Residue replacements in a nanobody against a bacterial MIP18 family-like protein

The target was a bacterial MIP18 family-like domain-containing protein.

Target sequence: MSGKPYKMNSNNLKEKIMETLHKVIDPETGIDVVSMGLIKKLEVTDDEKVELIFSPSMPTCPLGFKLAFDIRNAISQVEGVRQIDMQVTDFIYADKLNQILSEVDRTL

Starting nanobody, numbered sequentially along the chain: QVQLQESGGGLVQAGGSLRLSCAASGRLLSKDVMGWFRQAPGKEREFVAAIIWGGRIINYADSVKGRFTISRDNAKNTVYLQMNSLKPEDTAVYYCAAFVFLSDGGVDLYWGQGTQVTVSS

All structures, and all judgments of whether a change strengthened, weakened or preserved binding, came from computation rather than measurement.

The first step changed binder lysine 31 to leucine, in CDR1. Of the two, the starting design was predicted to be by far the better binder, and it remained the incumbent. Lys31 had rested against Leu108 at the target's C-terminus, whereas the variant could not be placed reliably. Leucine kept a hydrophobic surface, so the lysine's reach or charged tip may have mattered.

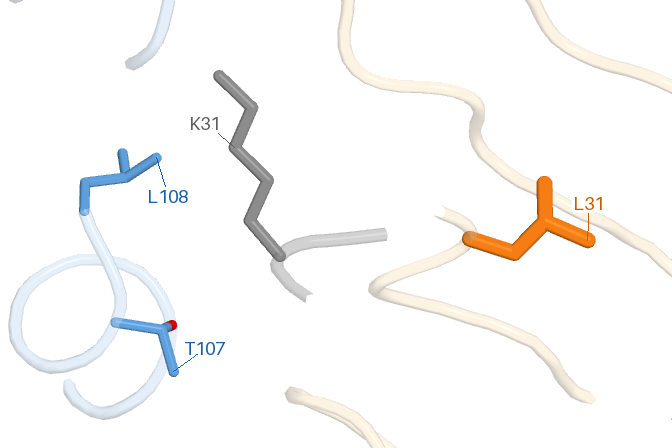
Lysine 31 to leucine, overlaid on the earlier pose near target Thr107 and Leu108, with the old side chain gray, the new one orange and target residues blue. In every panel, a dashed line is a polar contact in that particular model; the description keeps to bonds found in a majority of the models.

Step 2 changed phenylalanine 99 to isoleucine and phenylalanine 101 to alanine, both in CDR3. With these replacements, predicted affinity fell sharply. Phe99 had lain against target Phe65, Lys66 and Phe69, and Phe101 against Phe69, Asn73 and Val104. No dependable pose emerged. Removing both rings probably stripped the cover from a hydrophobic patch, although their separate contributions were unresolved.

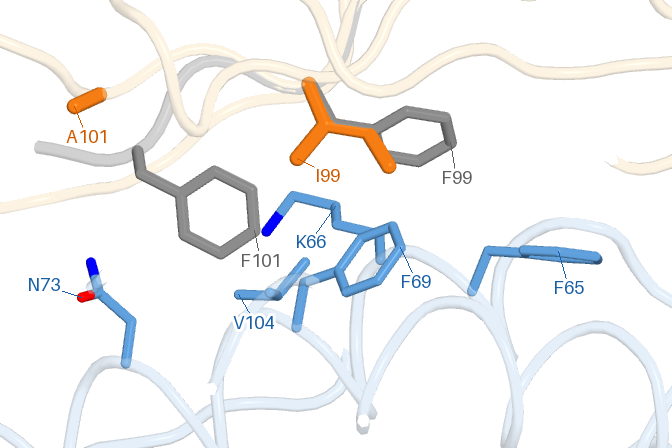
Phenylalanine 99 to isoleucine and phenylalanine 101 to alanine, overlaid on the earlier pose with target Phe65, Lys66, Phe69, Asn73 and Val104.

Step 3 combined phenylalanine 99 to valine with leucine 102 to tryptophan. This variant was expected to bind far less tightly than the incumbent. Leu102 had hydrogen-bonded through its backbone to target Asn73, and the new binding mode was uncertain. Valine may have been too small to replace the ring, or tryptophan may have disturbed CDR3.

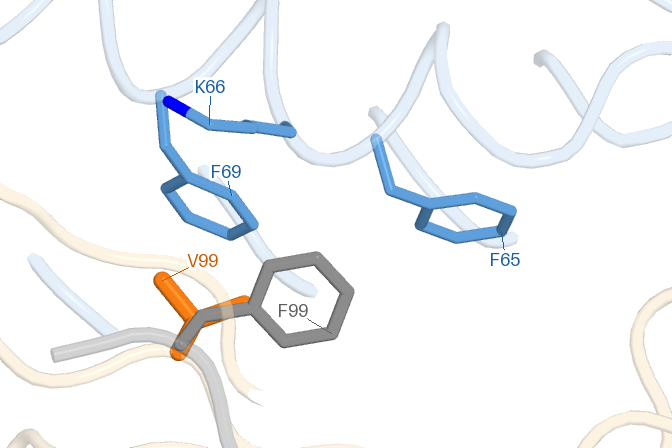
Phenylalanine 99 to valine, with target Phe65, Lys66 and Phe69.

Step 4 changed leucine 102 to isoleucine and leucine 109 to isoleucine, also in CDR3. The incumbent was much the better predicted binder. The leucines had supplied the backbone bond to target Asn73 and packing against Lys66, respectively, and the variant had no trustworthy pose. Isoleucine matches leucine in size but branches next to the backbone, which could have strained the loop at either site.

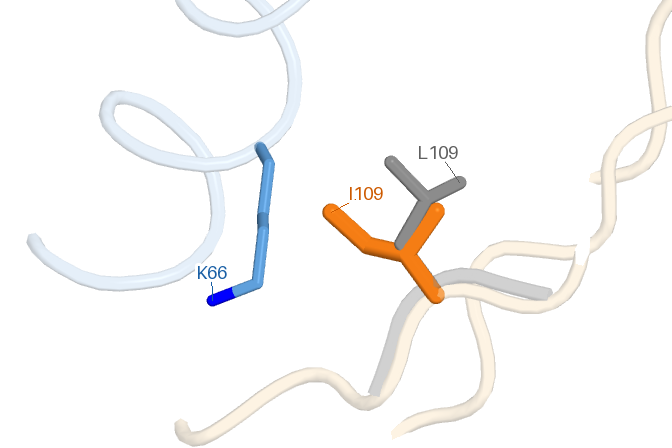
Leucine 109 to isoleucine, overlaid on the earlier pose beside target Lys66.

Step 5 changed isoleucine 52 to phenylalanine, in CDR2, and leucine 102 to phenylalanine. Modelled affinity dropped steeply when the binder carried both. Ile52 had sat against target Glu103, but the variant's contacts could not be established. Either ring might have been too bulky for its site.

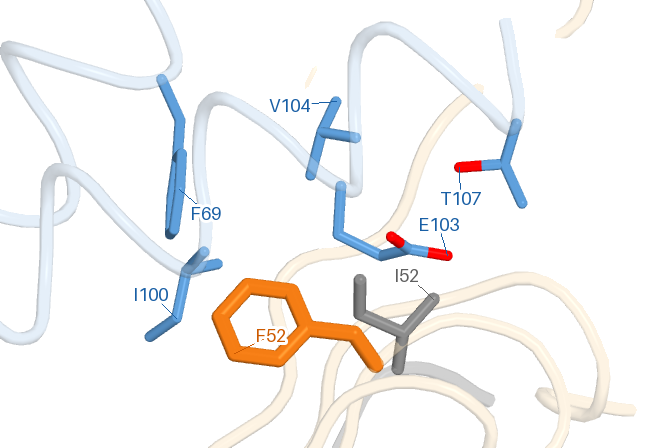
Isoleucine 52 to phenylalanine, overlaid on the earlier pose among target Phe69, Ile100, Glu103, Val104 and Thr107.

Step 6 changed isoleucine 52 to valine. Taken alone, this replacement was predicted to tighten binding, and the variant became the incumbent. Val52 kept the contact with target Glu103 and also met Val104 and Thr107. Binder Val33 gained packing against target Ile100, and binder Arg56 a backbone hydrogen bond to Glu103, while framework Trp111 lost contact with target Pro62. The shorter side chain apparently let CDR2 settle closer to the target's C-terminal helix.

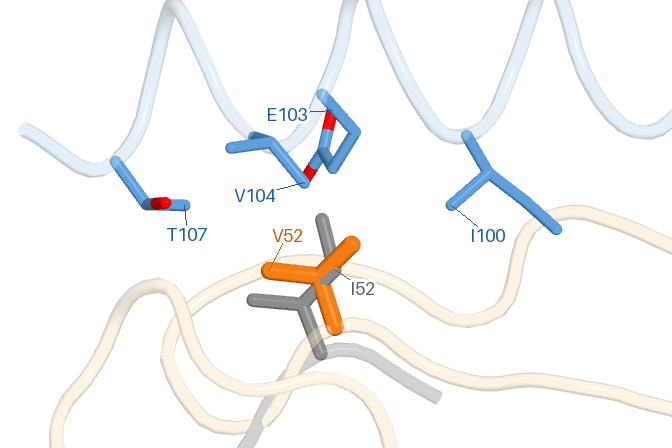
Isoleucine 52 to valine, with target Ile100, Glu103, Val104 and Thr107.

Step 7 changed serine 103 to threonine, in CDR3. Neither design was clearly the better predicted binder, so the incumbent stayed. Both side chains only grazed target Gln77, and the extra methyl group presumably made little difference at the edge of the interface.

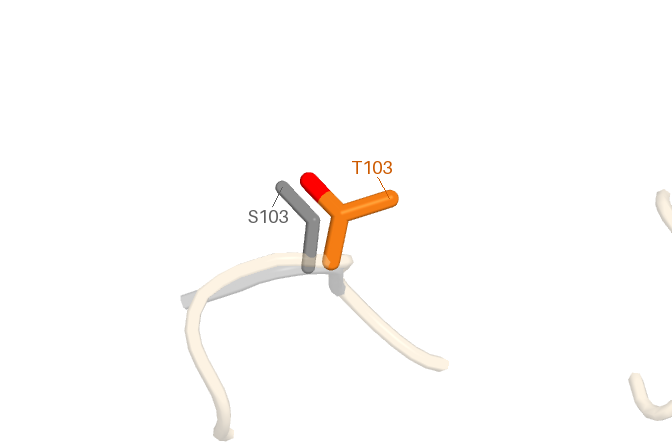
Serine 103 to threonine, with no target residue near enough to be drawn.

Step 8 changed valine 107 to threonine, in CDR3. Computed affinity rose, and the replacement was carried forward. The new threonine kept valine's backbone hydrogen bonds to target Lys66 and Asp70 and its packing against Phe69. It gave up packing against Asp70 and Asn73 but added a side-chain hydrogen bond to Asp70. A hydroxyl on a side chain of the same shape probably suited this carboxylate better than a methyl group. Elsewhere, binder Ser30 gained a hydrogen bond to the backbone of target Leu108, while binder Arg45 lost its contact with Pro62 and binder Gly105 its bond to Asn73.

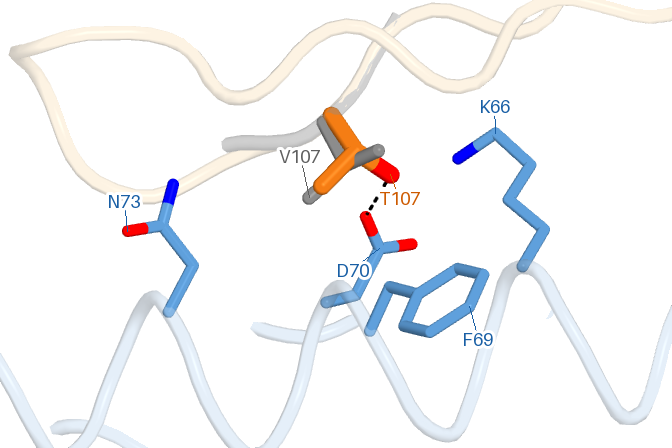
Valine 107 to threonine, with target Lys66, Phe69, Asp70 and Asn73.

Step 9 changed phenylalanine 99 to aspartate. On its own, this replacement was expected to make binding far weaker than the incumbent's. The ring's packing against target Phe65, Lys66 and Phe69 gave way to an uncertain pose. A short, charged side chain was probably a poor partner for the two target rings, even with Lys66 nearby.

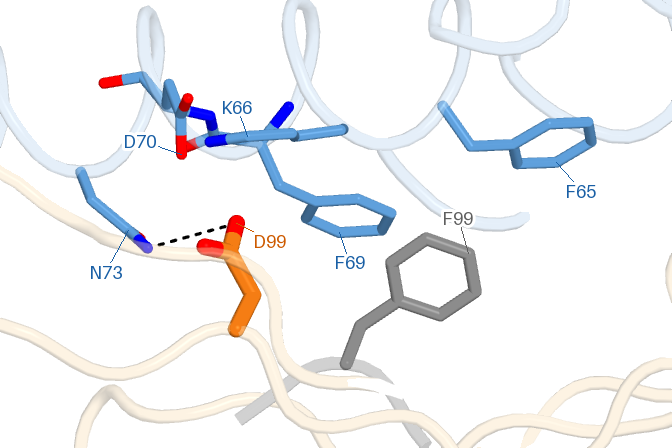
Phenylalanine 99 to aspartate, with target Phe65, Lys66, Phe69, Asp70 and Asn73.

Step 10 changed valine 33 to alanine, in CDR1, and leucine 109 to histidine. The predictions favored the incumbent by a wide margin. Val33 had touched target Phe69 and Ile100, and Leu109 had lain along Lys66. The variant could not be docked convincingly. Alanine may have left a gap, and the more polar histidine may have fitted poorly against the lysine.

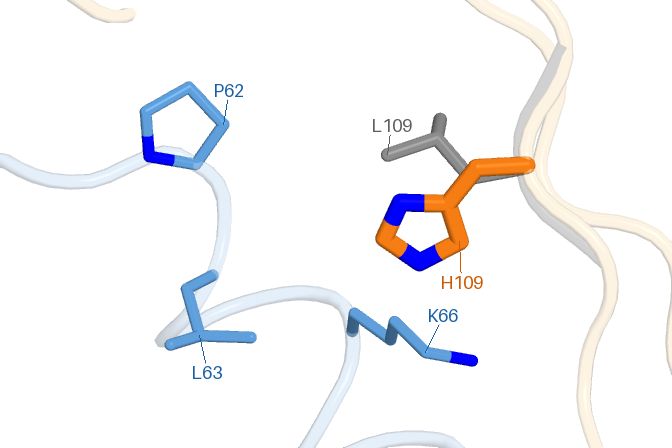
Leucine 109 to histidine, with target Pro62, Leu63 and Lys66.

Step 11 changed phenylalanine 99 to tyrosine and leucine 102 to glutamate. Together they lowered predicted affinity greatly. Yet Tyr99 still met target Phe65, Lys66 and Phe69, Glu102 kept the backbone bond to Asn73, and only the contact of framework Phe47 with target Ile100 disappeared. The contacts did not account for so large a decline, though burying the hydroxyl or adding the charge may have been costly.

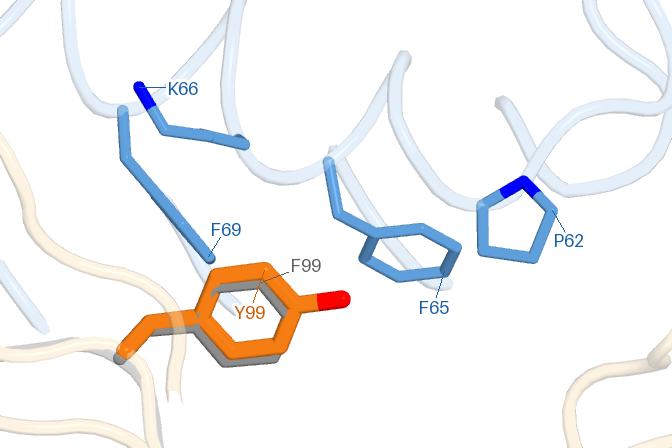
Phenylalanine 99 to tyrosine, with target Pro62, Phe65, Lys66 and Phe69.

Step 12 changed binder threonine 107 to glutamine. This single variant was modelled as binding far less tightly than the incumbent. Threonine had bonded to target Lys66 and Asp70 and rested on Phe69, whereas glutamine yielded no reliable complex. Since valine had also been accommodated here, the site seemed to require a compact side chain, with polarity alone being insufficient.

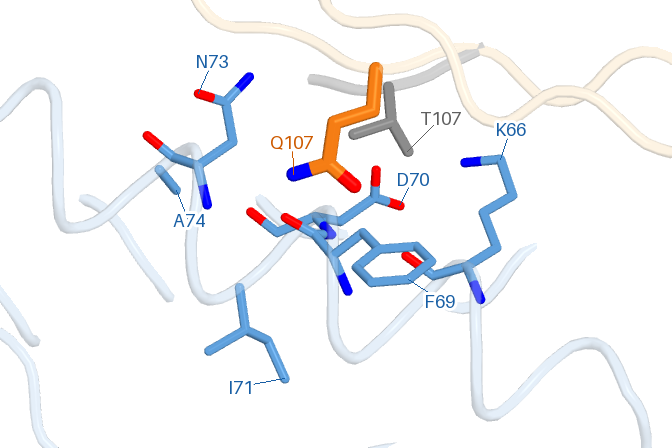
Threonine 107 to glutamine, overlaid on the earlier pose near target Lys66, Phe69, Asp70 and Asn73.

Step 13 changed isoleucine 58 to threonine, in CDR2, and aspartate 104 to glycine, in CDR3. Neither variant nor incumbent had a clear predicted advantage, and the pair was not kept. Position 58 made no lasting target contact with either residue, and Gly104 merely brushed target Gln77, where aspartate had held no stable contact. Binder Lys31 lost its packing against target Val104, as did binder Phe47 against Ile100, without evident cost.

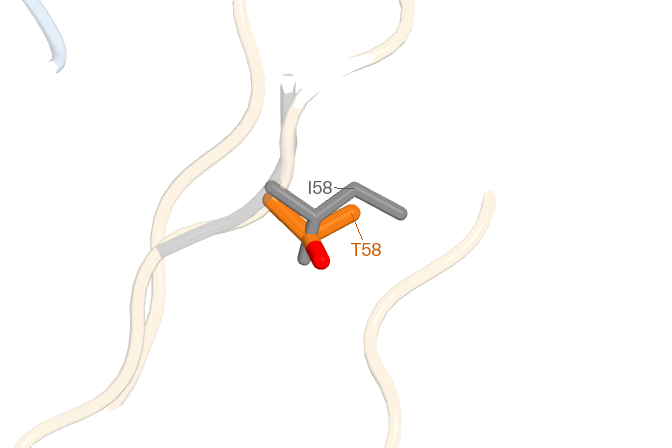
Isoleucine 58 to threonine, with no target residue within drawing range.

Step 14 changed glycine 54 to asparagine, in CDR2, and phenylalanine 99 to leucine. With both in place, computed affinity fell substantially. Asn54 leaned on target Thr107, which glycine had only skimmed, and Leu99 kept Lys66 and Phe69 but no longer reached Phe65. Binder Arg56 gained a salt bridge to target Glu103, and CDR3 gained backbone bonds to Gln77 and Asn73. However, CDR1 lost the contacts of Ser30, Lys31 and Val33 with target Leu108, Val104 and Phe69, respectively. The added polar contacts apparently could not offset these losses, which could have stemmed from either replacement.

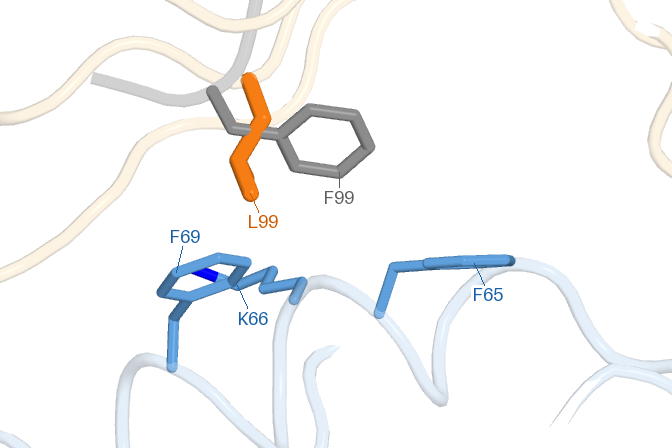
Phenylalanine 99 to leucine, with target Phe65, Lys66 and Phe69.

Step 15 changed serine 30 to threonine, in CDR1. By itself, this was expected to weaken binding relative to the incumbent. Ser30 had hydrogen-bonded to the backbone of target Leu108, but Thr30 made no persistent contact, and binder Val52 also lost target Thr107. The added methyl group may have kept the hydroxyl from approaching the target's tail.

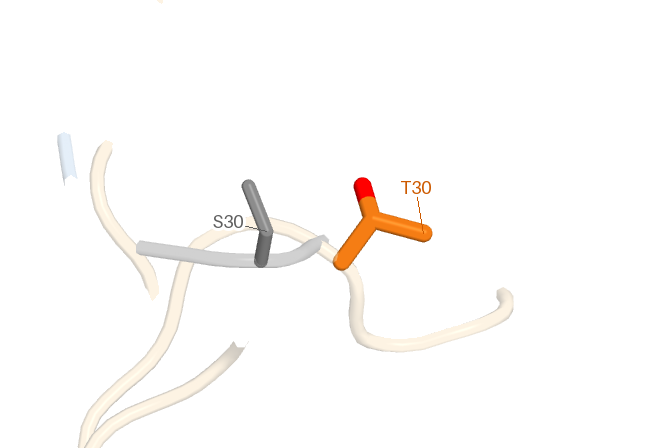
Serine 30 to threonine, with the old binder overlaid on the new pose and no target residue close enough to show.

Step 16 changed phenylalanine 101 to tyrosine. Of the two, the incumbent was much the stronger predicted binder. Tyr101 retained target Phe69 and Asn73 but lost Val104, and the bond from binder Ser30 to target Leu108 disappeared. The hydroxyl probably fitted badly at the hydrophobic end of this site and displaced the target's C-terminal segment.

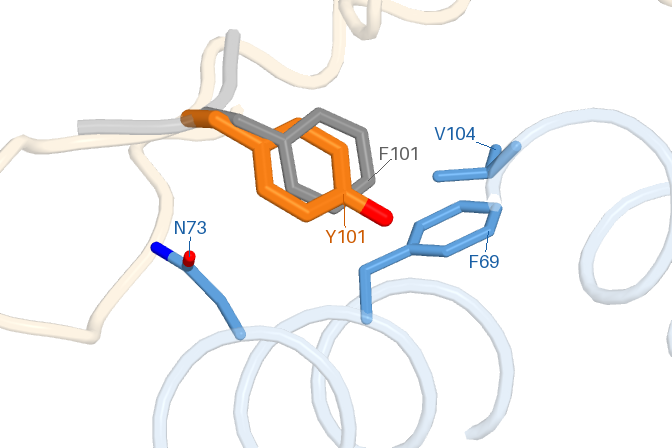
Phenylalanine 101 to tyrosine, with target Phe69, Asn73 and Val104.

Step 17 changed glycine 55 to arginine, in CDR2. Modelled affinity declined. Glycine had lightly touched target Glu103 and Thr107, whereas arginine pressed against Thr107 and formed no salt bridge with Glu103. Binder Ser30, Phe47 and Val52 lost their contacts with target Leu108, Ile100 and Glu103, respectively, suggesting that the added side chain shifted the fit.

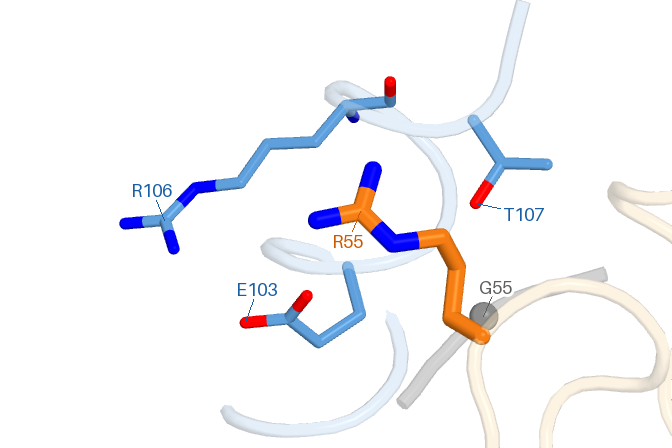
Glycine 55 to arginine, with target Glu103, Arg106 and Thr107.

Step 18 changed glycine 55 to alanine. This variant was likewise expected to bind less tightly than the incumbent. Ala55 packed against target Glu103, but neighboring Arg56 lost its backbone bond to that residue, and binder Lys31 and Phe47 lost target Val104 and Ile100. Because both a small and a large side chain fared worse, the loop probably depended on glycine's lack of bulk or its backbone freedom.

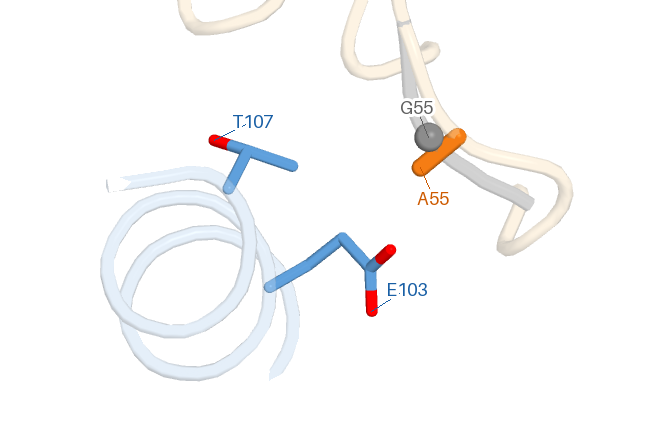
Glycine 55 to alanine, with target Glu103 and Thr107.

Step 19 changed leucine 29 to glycine, in CDR1, and isoleucine 57 to asparagine, in CDR2. The variant was the better predicted binder and became the incumbent. Position 29 had no sustained target contact before or after. Ile57 had only packed against target Glu103, whereas Asn57 also hydrogen-bonded to it through both backbone and side chain. An amide beside a carboxylate offered a plausible explanation, but the replacements were not tested separately, and Gly29 may have helped indirectly.

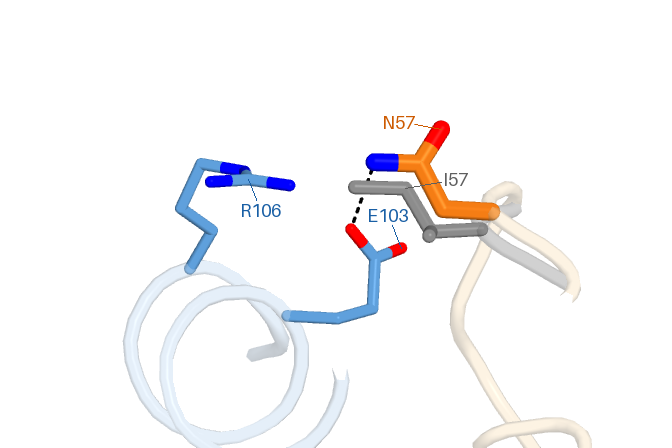
Isoleucine 57 to asparagine, with target Glu103 and Arg106.

This variant was the best design overall, carrying Gly29, Val52, Asn57 and Thr107. It was predicted to bind far better than the starting nanobody, with a confidently modelled interface.

Final sequence: QVQLQESGGGLVQAGGSLRLSCAASGRLGSKDVMGWFRQAPGKEREFVAAIVWGGRNINYADSVKGRFTISRDNAKNTVYLQMNSLKPEDTAVYYCAAFVFLSDGGTDLYWGQGTQVTVSS

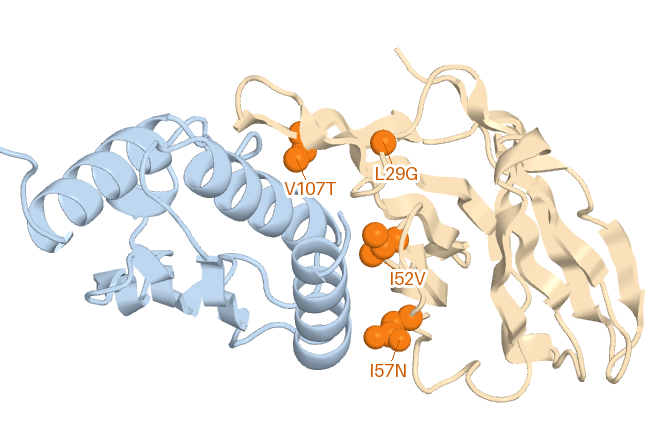
The whole final complex, with the target pale blue, the binder pale orange and side chains that differ from the start as orange spheres.

The predictions favored a binder that covered the target's hydrophobic surface around Phe65, Phe69, Ile100 and Val104. Phenylalanines at binder positions 99 and 101 were central, and every variant that altered either fared far worse, although most carried a second replacement. Val33 and Leu109 flanked them, while framework Phe37 and Phe47, which were never varied, extended the packing to target Pro62, Tyr93 and Lys96. Around this core, the predictions favored compact side chains: valine at 52 against the C-terminal helix, threonine at 107 for target Asp70, serine at 30 for the backbone of Leu108 and, less certainly, asparagine at 57 for Glu103. They also favored keeping Lys31, Gly55 and the CDR3 backbone bonds to target Asn73. Leu102 was changed only in pairs, all unfavorable, whereas binder positions 58, 103 and 104 tolerated the replacements tried. The changes to avoid, on these predictions, were charge at 99, a hydroxyl on the ring at 101, a long side chain at 107 and added bulk at 30 or 55.